The target is the mannitol operon repressor of Pseudomonas syringae.

Target sequence: MISGQDNDKLRRLINEFHDESDRGCAVITICVLEEKLLELLEARVPKCSASELRNLAPLGRLSLSVDNAYLVGVLSERNRTEFKQLIKIRNMFAHKPLEGLSFLHHDIIHLCSKLILCDMVDELILEDARHRYVCSVVMLYLSLHHELEELERITELPDRGFVFED

Starting nanobody, numbered sequentially rather than by an antibody scheme: QVQLVQSGGGLVQAGGSLRLSCAASVRSFSLPFMGWYRQAPGKQRELVADISLLGSTNYADSGKGRFTISRDNAKNTVYLQMNRLKPEDTAVYYCHAELLVRPSRSAWGQGTQVTVSS

Backbone model:
């Protein structure tokens, strides 16, 4: 069950995504998705410390964390592909600071045209590449949140006793 | 343009029940929040209930415990089940939705009269 607090959080996130600069939007959206991915991983794996969880989700290695989430069964192949495409777009903004990139830049528009989760939203609502990007982020977030509610934790393998005869 | 088409409503005796429906012209994923407002004559329009794409619900105190909001994302439709209706629930009920890509823009249904006789 989702509380009213989750509704307030989702509304605030959507507003923030629309109010940010293009670069800020790209950075913040990926931070939000990474946080949700960590929640999925923590809920999936046997109980462990935060430092142990970071073996699956190392800082600075989000693409690896996405692959590991797929391997432990909390991320579908479609969502893995979309997540990686969103990361690629963020990397363009983060690694080319002097190029004046925006969602109006032809390379960014091209990368956004490859996003697929935004196709769940009607075309009359998708006006530009930034809208495609934000819609795919929100759709991925919702999909991850749904998975969090449905998943089962991997059971830790119990220690087995040894039977000694005589 | 997003259109919200309402159905249901009408006249019912106090203690009775009604179910309001609202179908959207766009897929539900375009509308992260949908809900119901009502407006009695001479009063301001007030929130009755809303529901997110995540299924999270929020209810105004006036209907809490008697009203249930739900949405069927496959049918792009939101419902308001109103039980144990009181004369004070008499109002025009409006479906409302917030758009994903333009959250400051919203869509309103045409309104439906609900009248609860004593």
């Amino acid at each position: 069950m989702i509380s009213g607090q989750d509704n307030d959080k989702l509304r605030r996130l959507i507003n923030e995504f629309h109010d940010e600069s293009d670069r800020g939007c790209a950075v913040i959206t990926i931070c939000v998705l990474e946080e949700k991915l960590l929640e999925l991983l923590e809920a999936r794996v046997p109980k462990c410390s935060a430092s142990e969880l970071r073996n699956l989700a190392p800082l600075g290695r989000l693409s690896l964390s996405v692959d590991n989430a797929y391997l432990v069964g909390v991320l579908s192949e479609r969502n893995r592909t979309e997540f990686k495409q969103l990361i690629k777009i963020r990397n363009m903004f983060a690694h080319k600071p002097l190029e004046g990139l925006s969602f109006l830049h032809h390379d960014i528009i091209h990368l956004c045209s490859k996003l697929i989760l935004c196709d769940m939203v009607d075309e009359l609502i998708l006006e530009d590449a930034r809208h495609r990007y934000v819609c795919s982020v929100v759709m991925l977030y919702l999909s991850l949140h749904h998975e969090l509610e449905e998943l089962e934790r991997i059971t830790e393998l119990p220690d087995r006793g040894f039977v000694f005869e005589d | 343009q997003v259109q919200l088409v309402q159905s249901g409503g009408g006249l019912v005796q106090a203690g009775g029940s009604l179910r309001l429906s609202c179908a959207a012209s766009v897929r539900s994923f375009s509308l992260p929040f949908m809900g119901w407002y009502r407006q009695a004559p001479g009063k301001q329009r007030e929130l009755v209930a809303d529901i997110s794409l995540l299924g999270s619900t929020n209810y105004a105190d006036s209907g809490k415990g008697r009203f249930t909001i739900s949405r069927d994302n496959a049918k792009n439709t939101v419902y308001l089940q109103m039980n144990r209706l009181k004369p004070e629930d008499t109002a025009v009920y409006y479906c409302h939705a917030e758009l994903l890509v333009r959250p400051s823009r919203s869509a309103w249904g045409q309104g439906t009269q609900v009248t609860v006789s004593s």

All structures and outcomes here are computed rather than measured.

The first variant carries R102P, replacing a CDR3 arginine that forms a salt bridge with target Glu127. Versus the starting nanobody, it is predicted to bind better and becomes the current lead. Pro102 only grazes the target, but binder Arg105 takes over the bridge and binder Val101 reaches target Val134. Proline may stiffen the loop in a useful shape.

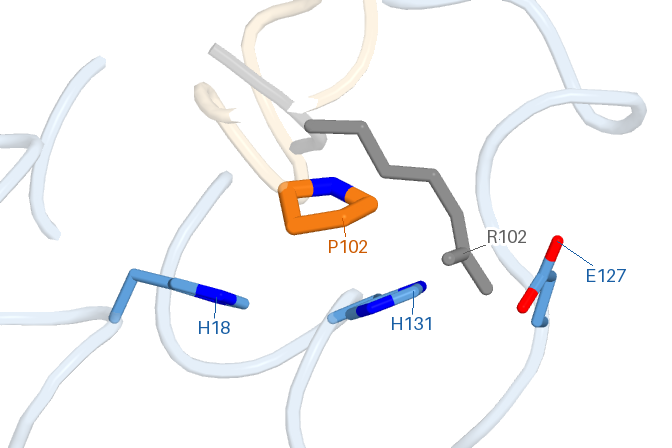
R102P beside target His18, Glu127 and His131, with the old side chain gray, the new one orange and target residues blue. Only one of the repeated predictions is pictured each time, with dashes for its possible hydrogen bonds; the text follows the consensus of the predictions, so the two can differ.

N58D alters a CDR2 asparagine with no lasting target contact. It leaves the binder's predicted hold about as it was, and the lead stands. Asp58 merely brushes target Asn7, probably too lightly to matter.

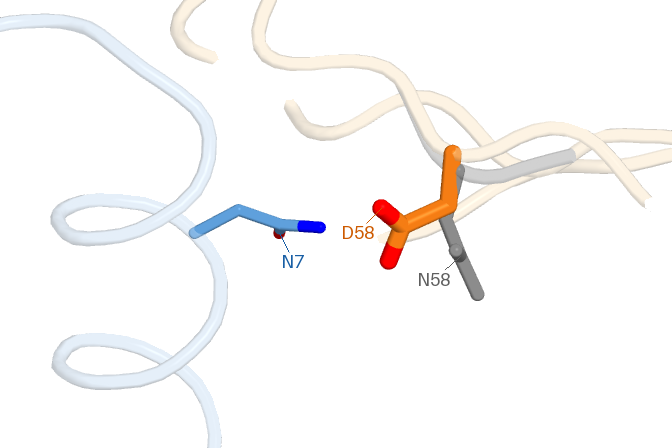
N58D beside target Asn7.

R27N, S30R and S56D come together. Binder Arg27 hydrogen-bonds to target Asp119, Val121 and Asp122, binder Ser30 bonds to the same Asp122, and binder Ser56 rests against target Asn7. Relative to the current lead, the modelled interaction is weaker. The binder shifts, with its Asn27 and Arg30 offering only packing and its Asp56 lying near target Asp6. Lost hydrogen bonds and charge repulsion may both contribute.

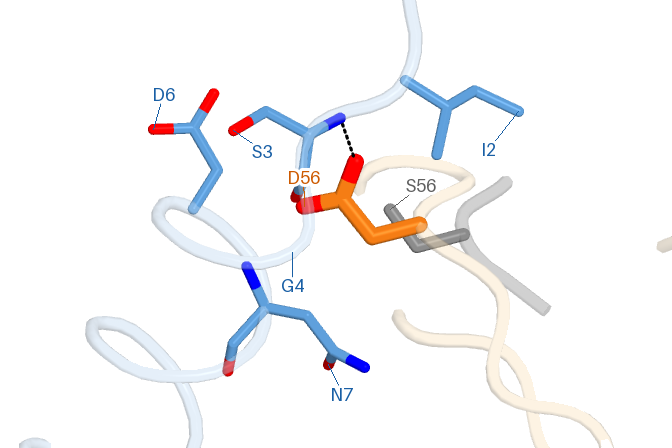
S56D beside target Asp6 and Asn7.

The next variant combines D50E, L54R and P103H. Binder Asp50 pairs with target Arg11, binder Leu54 touches target Leu142 and His145, and binder Pro103 touches target Ile14 and His18. The predicted outcome is a large decline. No reliable pose emerges, so contacts cannot explain it.

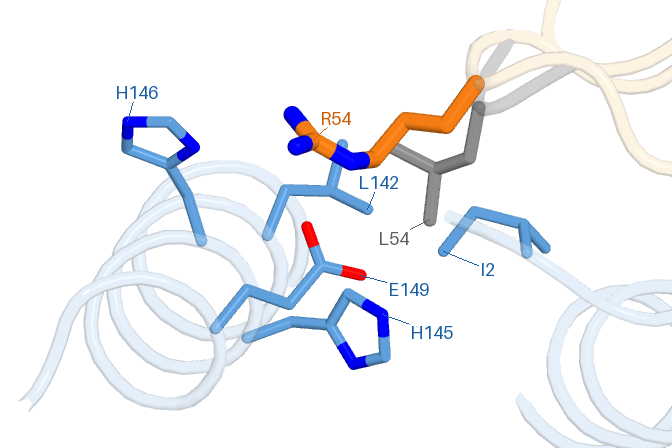
L54R laid onto the earlier design's pose, near target Leu142, His145 and Glu149.

L53I, L54D and N58D all fall in CDR2. Binder Leu53 skims target Leu142, binder Leu54 lies against target Leu142 and His145, and binder Asn58 has no steady partner. The computed consequence is strengthened binding, and all three enter the lead. Ile53 now packs against target Leu142, while Asp54 only grazes target Leu10. Isoleucine may fit this hydrophobic spot better, although its effect is not isolated.

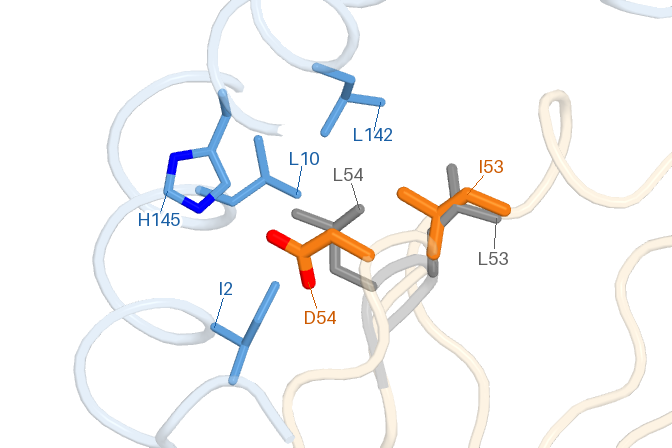
L54D and L53I beside target Leu10, Leu142 and His145.

D50S, D58K and V101L follow. Binder Asp50 bonds to target Asn7 and Arg11, binder Asp58 is free, and binder Val101 nestles among target Ile125, His131 and Val134. With these substitutions, predicted affinity falls sharply. Ser50 has no steady contact, Lys58 scarcely reaches the target, and Leu101 loses target Ile125. Removing the salt bridge to Arg11 is one plausible cause.

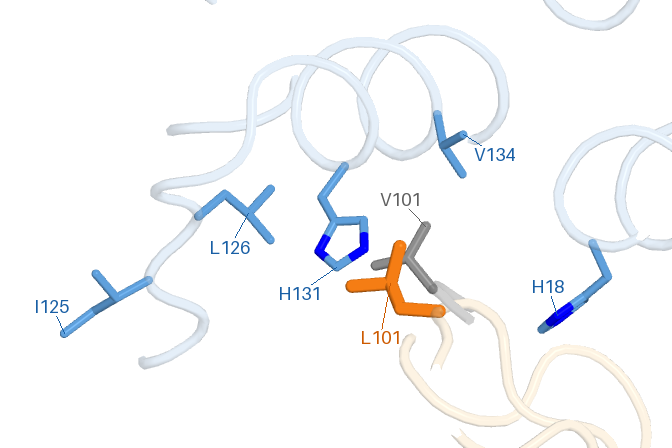
V101L beside target Ile125, His131 and Val134.

Another variant carries S56H, E98Q and L100W. Binder Ser56 touches target Asn7, binder Glu98 pairs with target Arg11, and binder Leu100 sits against target Ile14, Cys135 and Val138. Versus the current lead, it is predicted to bind far worse. All three new residues find contacts, but Gln98 cannot form the salt bridge, the pose moves, and binder Arg27 loses target Asp119. The bulky tryptophan may displace the binder.

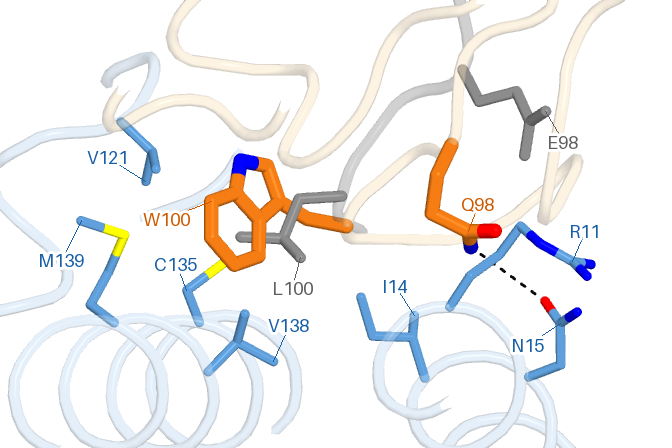
L100W and E98Q beside target Arg11, Ile14, Cys135 and Val138.

F33L replaces a CDR1 ring that covers target Asn7, Leu10, Arg11 and Ile14. It leaves the modelled hold much looser. Leu33 keeps only Asn7 and Arg11, and binder Leu100 and Pro103 also lose target Ile14. The broad ring seems to span this helix and support neighboring packing.

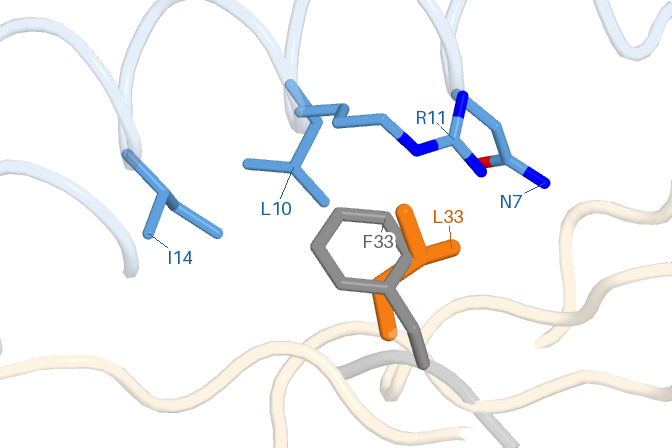
F33L beside target Asn7, Leu10, Arg11 and Ile14.

D54S removes an aspartate that only grazes target Leu10. Relative to the current lead, the computed interaction is weaker. Ser54 brushes target Ile2, while binder Phe33 and Pro103 lose target Ile14. The local contacts do not explain the preference for aspartate.

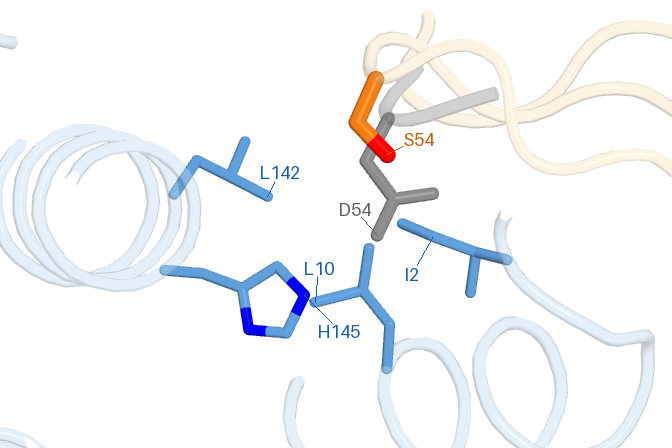
D54S beside target Ile2, Leu10, Leu142 and His145.

T57L changes a CDR2 threonine in faint contact with target Ser3 and Gly4. The predicted outcome is essentially no change, so the lead stands. Leu57 also just skims the target, suggesting little opportunity to bury a hydrophobic group here.

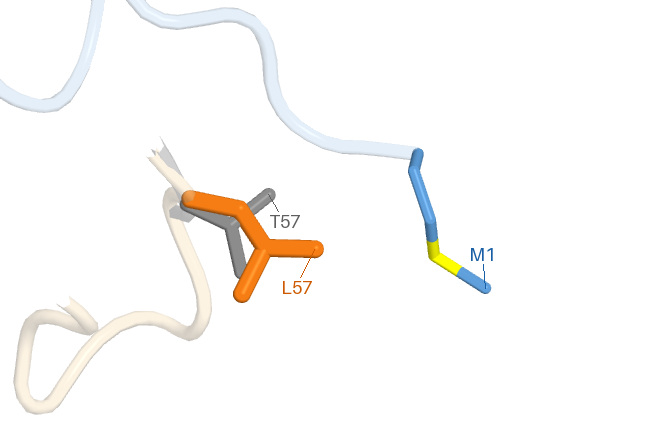
T57L beside target Met1.

S30N replaces the serine that hydrogen-bonds to both the backbone and side chain of target Asp122. The expected consequence is greatly weakened binding. Asn30 makes neither bond and leans on target Leu124, while binder Val26 and Arg27 lose contacts too. A short hydroxyl side chain apparently suits this loop better than a longer amide.

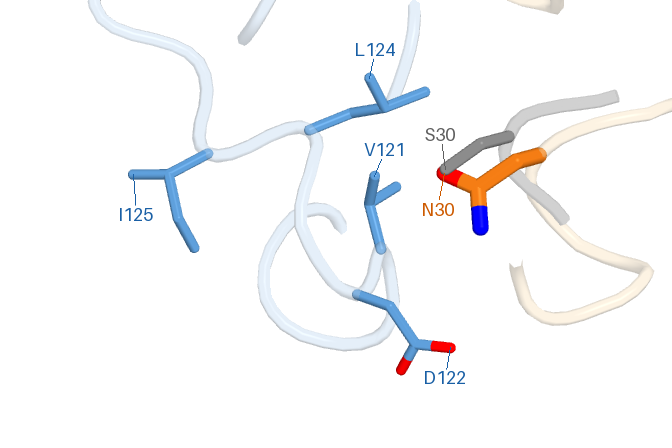
S30N beside target Asp122 and Leu124.

P102Y exchanges the proline, which in the current lead rests against target His18. With tyrosine in place, predicted affinity falls. Tyr102 contacts target His131 instead, and binder Val101 and Pro103 each lose a hydrophobic contact. This again suggests that proline positions its neighbors.

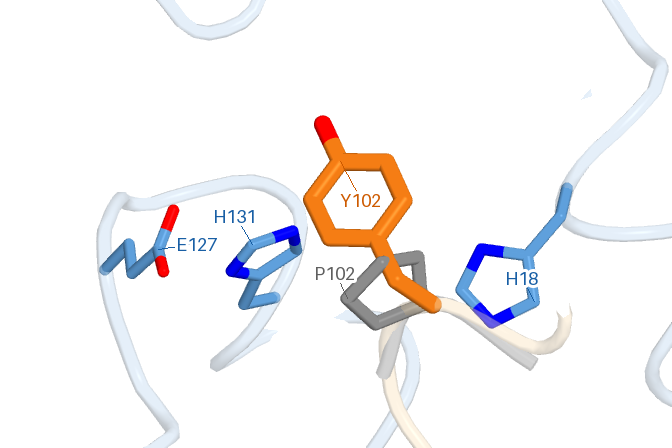
P102Y beside target His18, Glu127 and His131.

S30A, D54L and L100T are combined. Binder Ser30 bonds to target Asp122, binder Asp54 grazes target Leu10, and binder Leu100 touches target Ile14, Cys135 and Val138. Versus the current lead, the variant is predicted to bind far worse. The pose shifts, Ala30 lacks the bonding hydroxyl, Leu54 hardly meets the target, and Thr100 misses target Ile14. Any of the three could contribute.

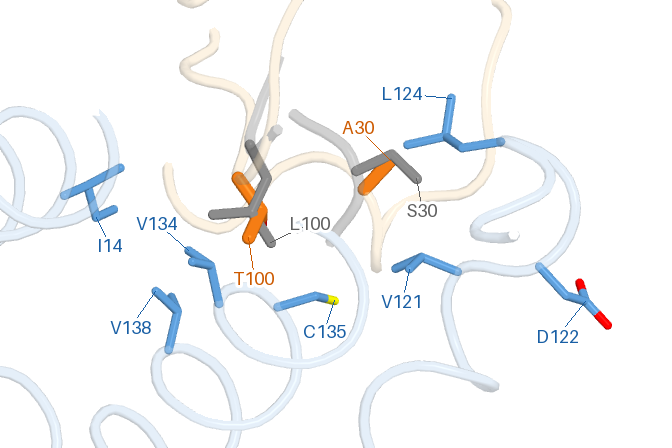
L100T and S30A beside target Ile14, Asp122, Cys135 and Val138.

S106D alters a CDR3 serine with no steady target contact. It leaves the predicted hold tighter and joins the lead. Asp106 has no steady partner either. Binder Val101 regains target Cys135, while binder Pro103 and Arg105 lose target Ile14 and Glu127, respectively. An indirect effect on the loop is possible, but the contacts offer no clear explanation.

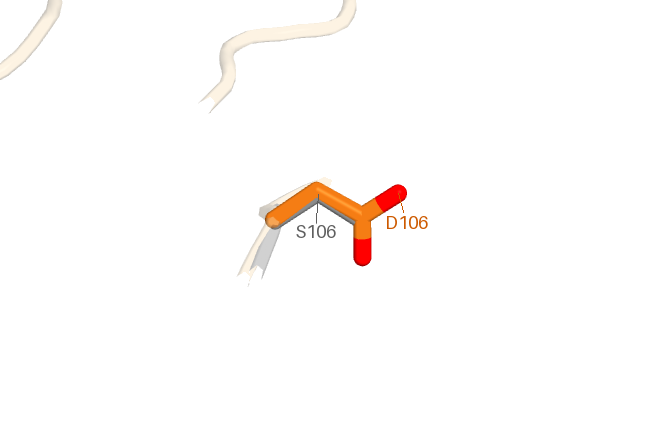
S106D, with no target residue close enough to draw.

R27K, S52N and L100Q come next. Binder Arg27 bonds to target Asp119 and Asp122, binder Ser52 is free, and binder Leu100 sits on target Ile14, Cys135 and Val138. Relative to the current lead, the modelled interaction is far weaker. In a shifted pose, Asn52 bonds to target Asp8, but Lys27 disengages and Gln100 leaves target Cys135 and Val138. Lysine may not reproduce arginine's hydrogen bonding, and a polar amide probably suits the hydrophobic patch poorly.

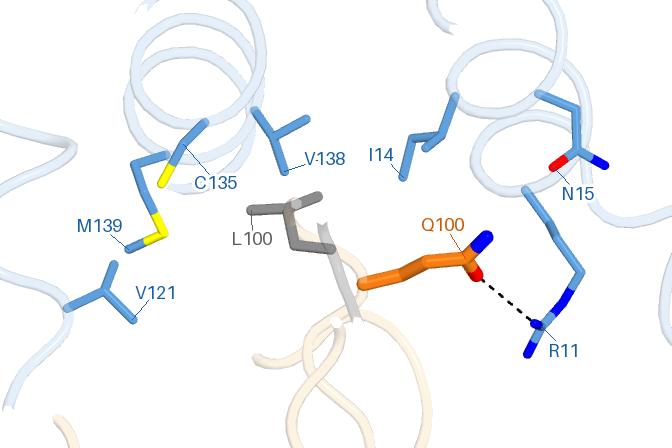
L100Q beside target Arg11, Ile14, Cys135 and Val138.

P32V replaces a CDR1 proline lying against target Ile14. The predicted outcome is a steep decline. Val32 adds contact with target Leu10, yet the binder moves and its Arg27 loses the bonds to target Asp119 and Asp122. Proline probably holds CDR1 in the shape those bonds need.

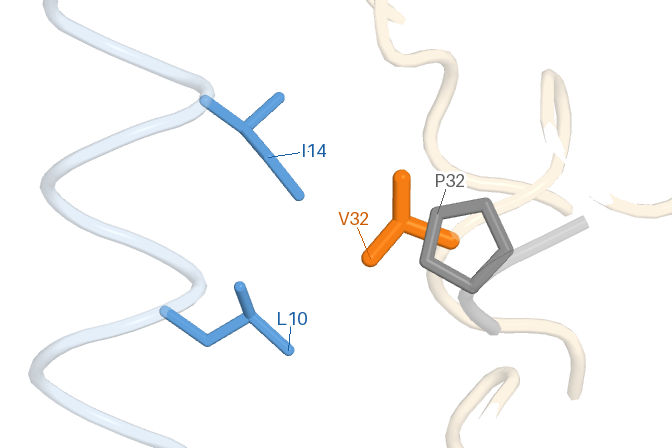
P32V beside target Leu10 and Ile14.

R27H changes the arginine that bonds to the backbone of target Asp119 and, through its own backbone, to target Asp122. With histidine there, computed affinity falls. His27 only brushes target Met120, and binder Ser30 loses both bonds to Asp122, suggesting that these CDR1 contacts depend on one another.

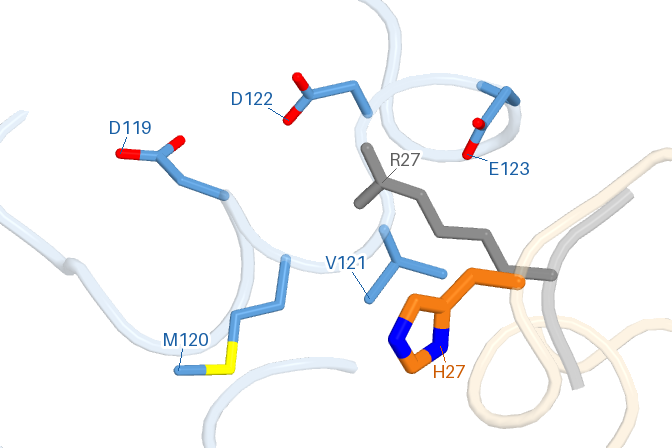
R27H beside target Asp119, Met120 and Asp122.

The best design carries L53I, L54D, N58D, R102P and S106D, and is predicted to bind far better than the starting nanobody.

Final sequence: QVQLVQSGGGLVQAGGSLRLSCAASVRSFSLPFMGWYRQAPGKQRELVADISIDGSTDYADSGKGRFTISRDNAKNTVYLQMNRLKPEDTAVYYCHAELLVPPSRDAWGQGTQVTVSS

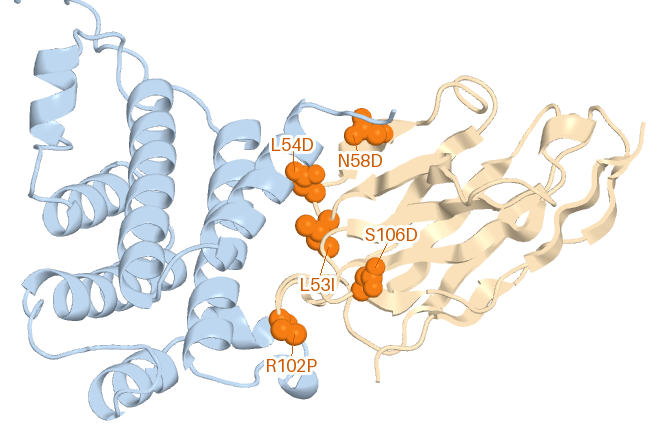
The final complex, with the target pale blue, the binder pale orange and side chains that differ from the start as orange spheres.

The predictions favor a binder that grips the target's Asp119 to Asp122 loop with the long Arg27 and the small hydroxyl of Ser30. They favor a rigid Pro32 and an aromatic Phe33 against the target helix bearing Leu10 and Ile14, with the binder's acidic Asp50 and Glu98 paired to target Arg11. Medium-sized aliphatic side chains suit the hydrophobic surface: binder Leu100 and Val101 around target Cys135, and binder Ile53 on target Leu142. Support for these acidic and aliphatic choices comes only from contacts and combined substitutions.

Binder Pro102, Asp54 and Asp106 are also favored despite making little direct contact, while binder positions 57 and 58 tolerate the single substitutions tried. The predictions argue against replacing the prolines at 32 and 102, shrinking the ring at 33, or gaining new contacts at the cost of the CDR1 hydrogen bonds.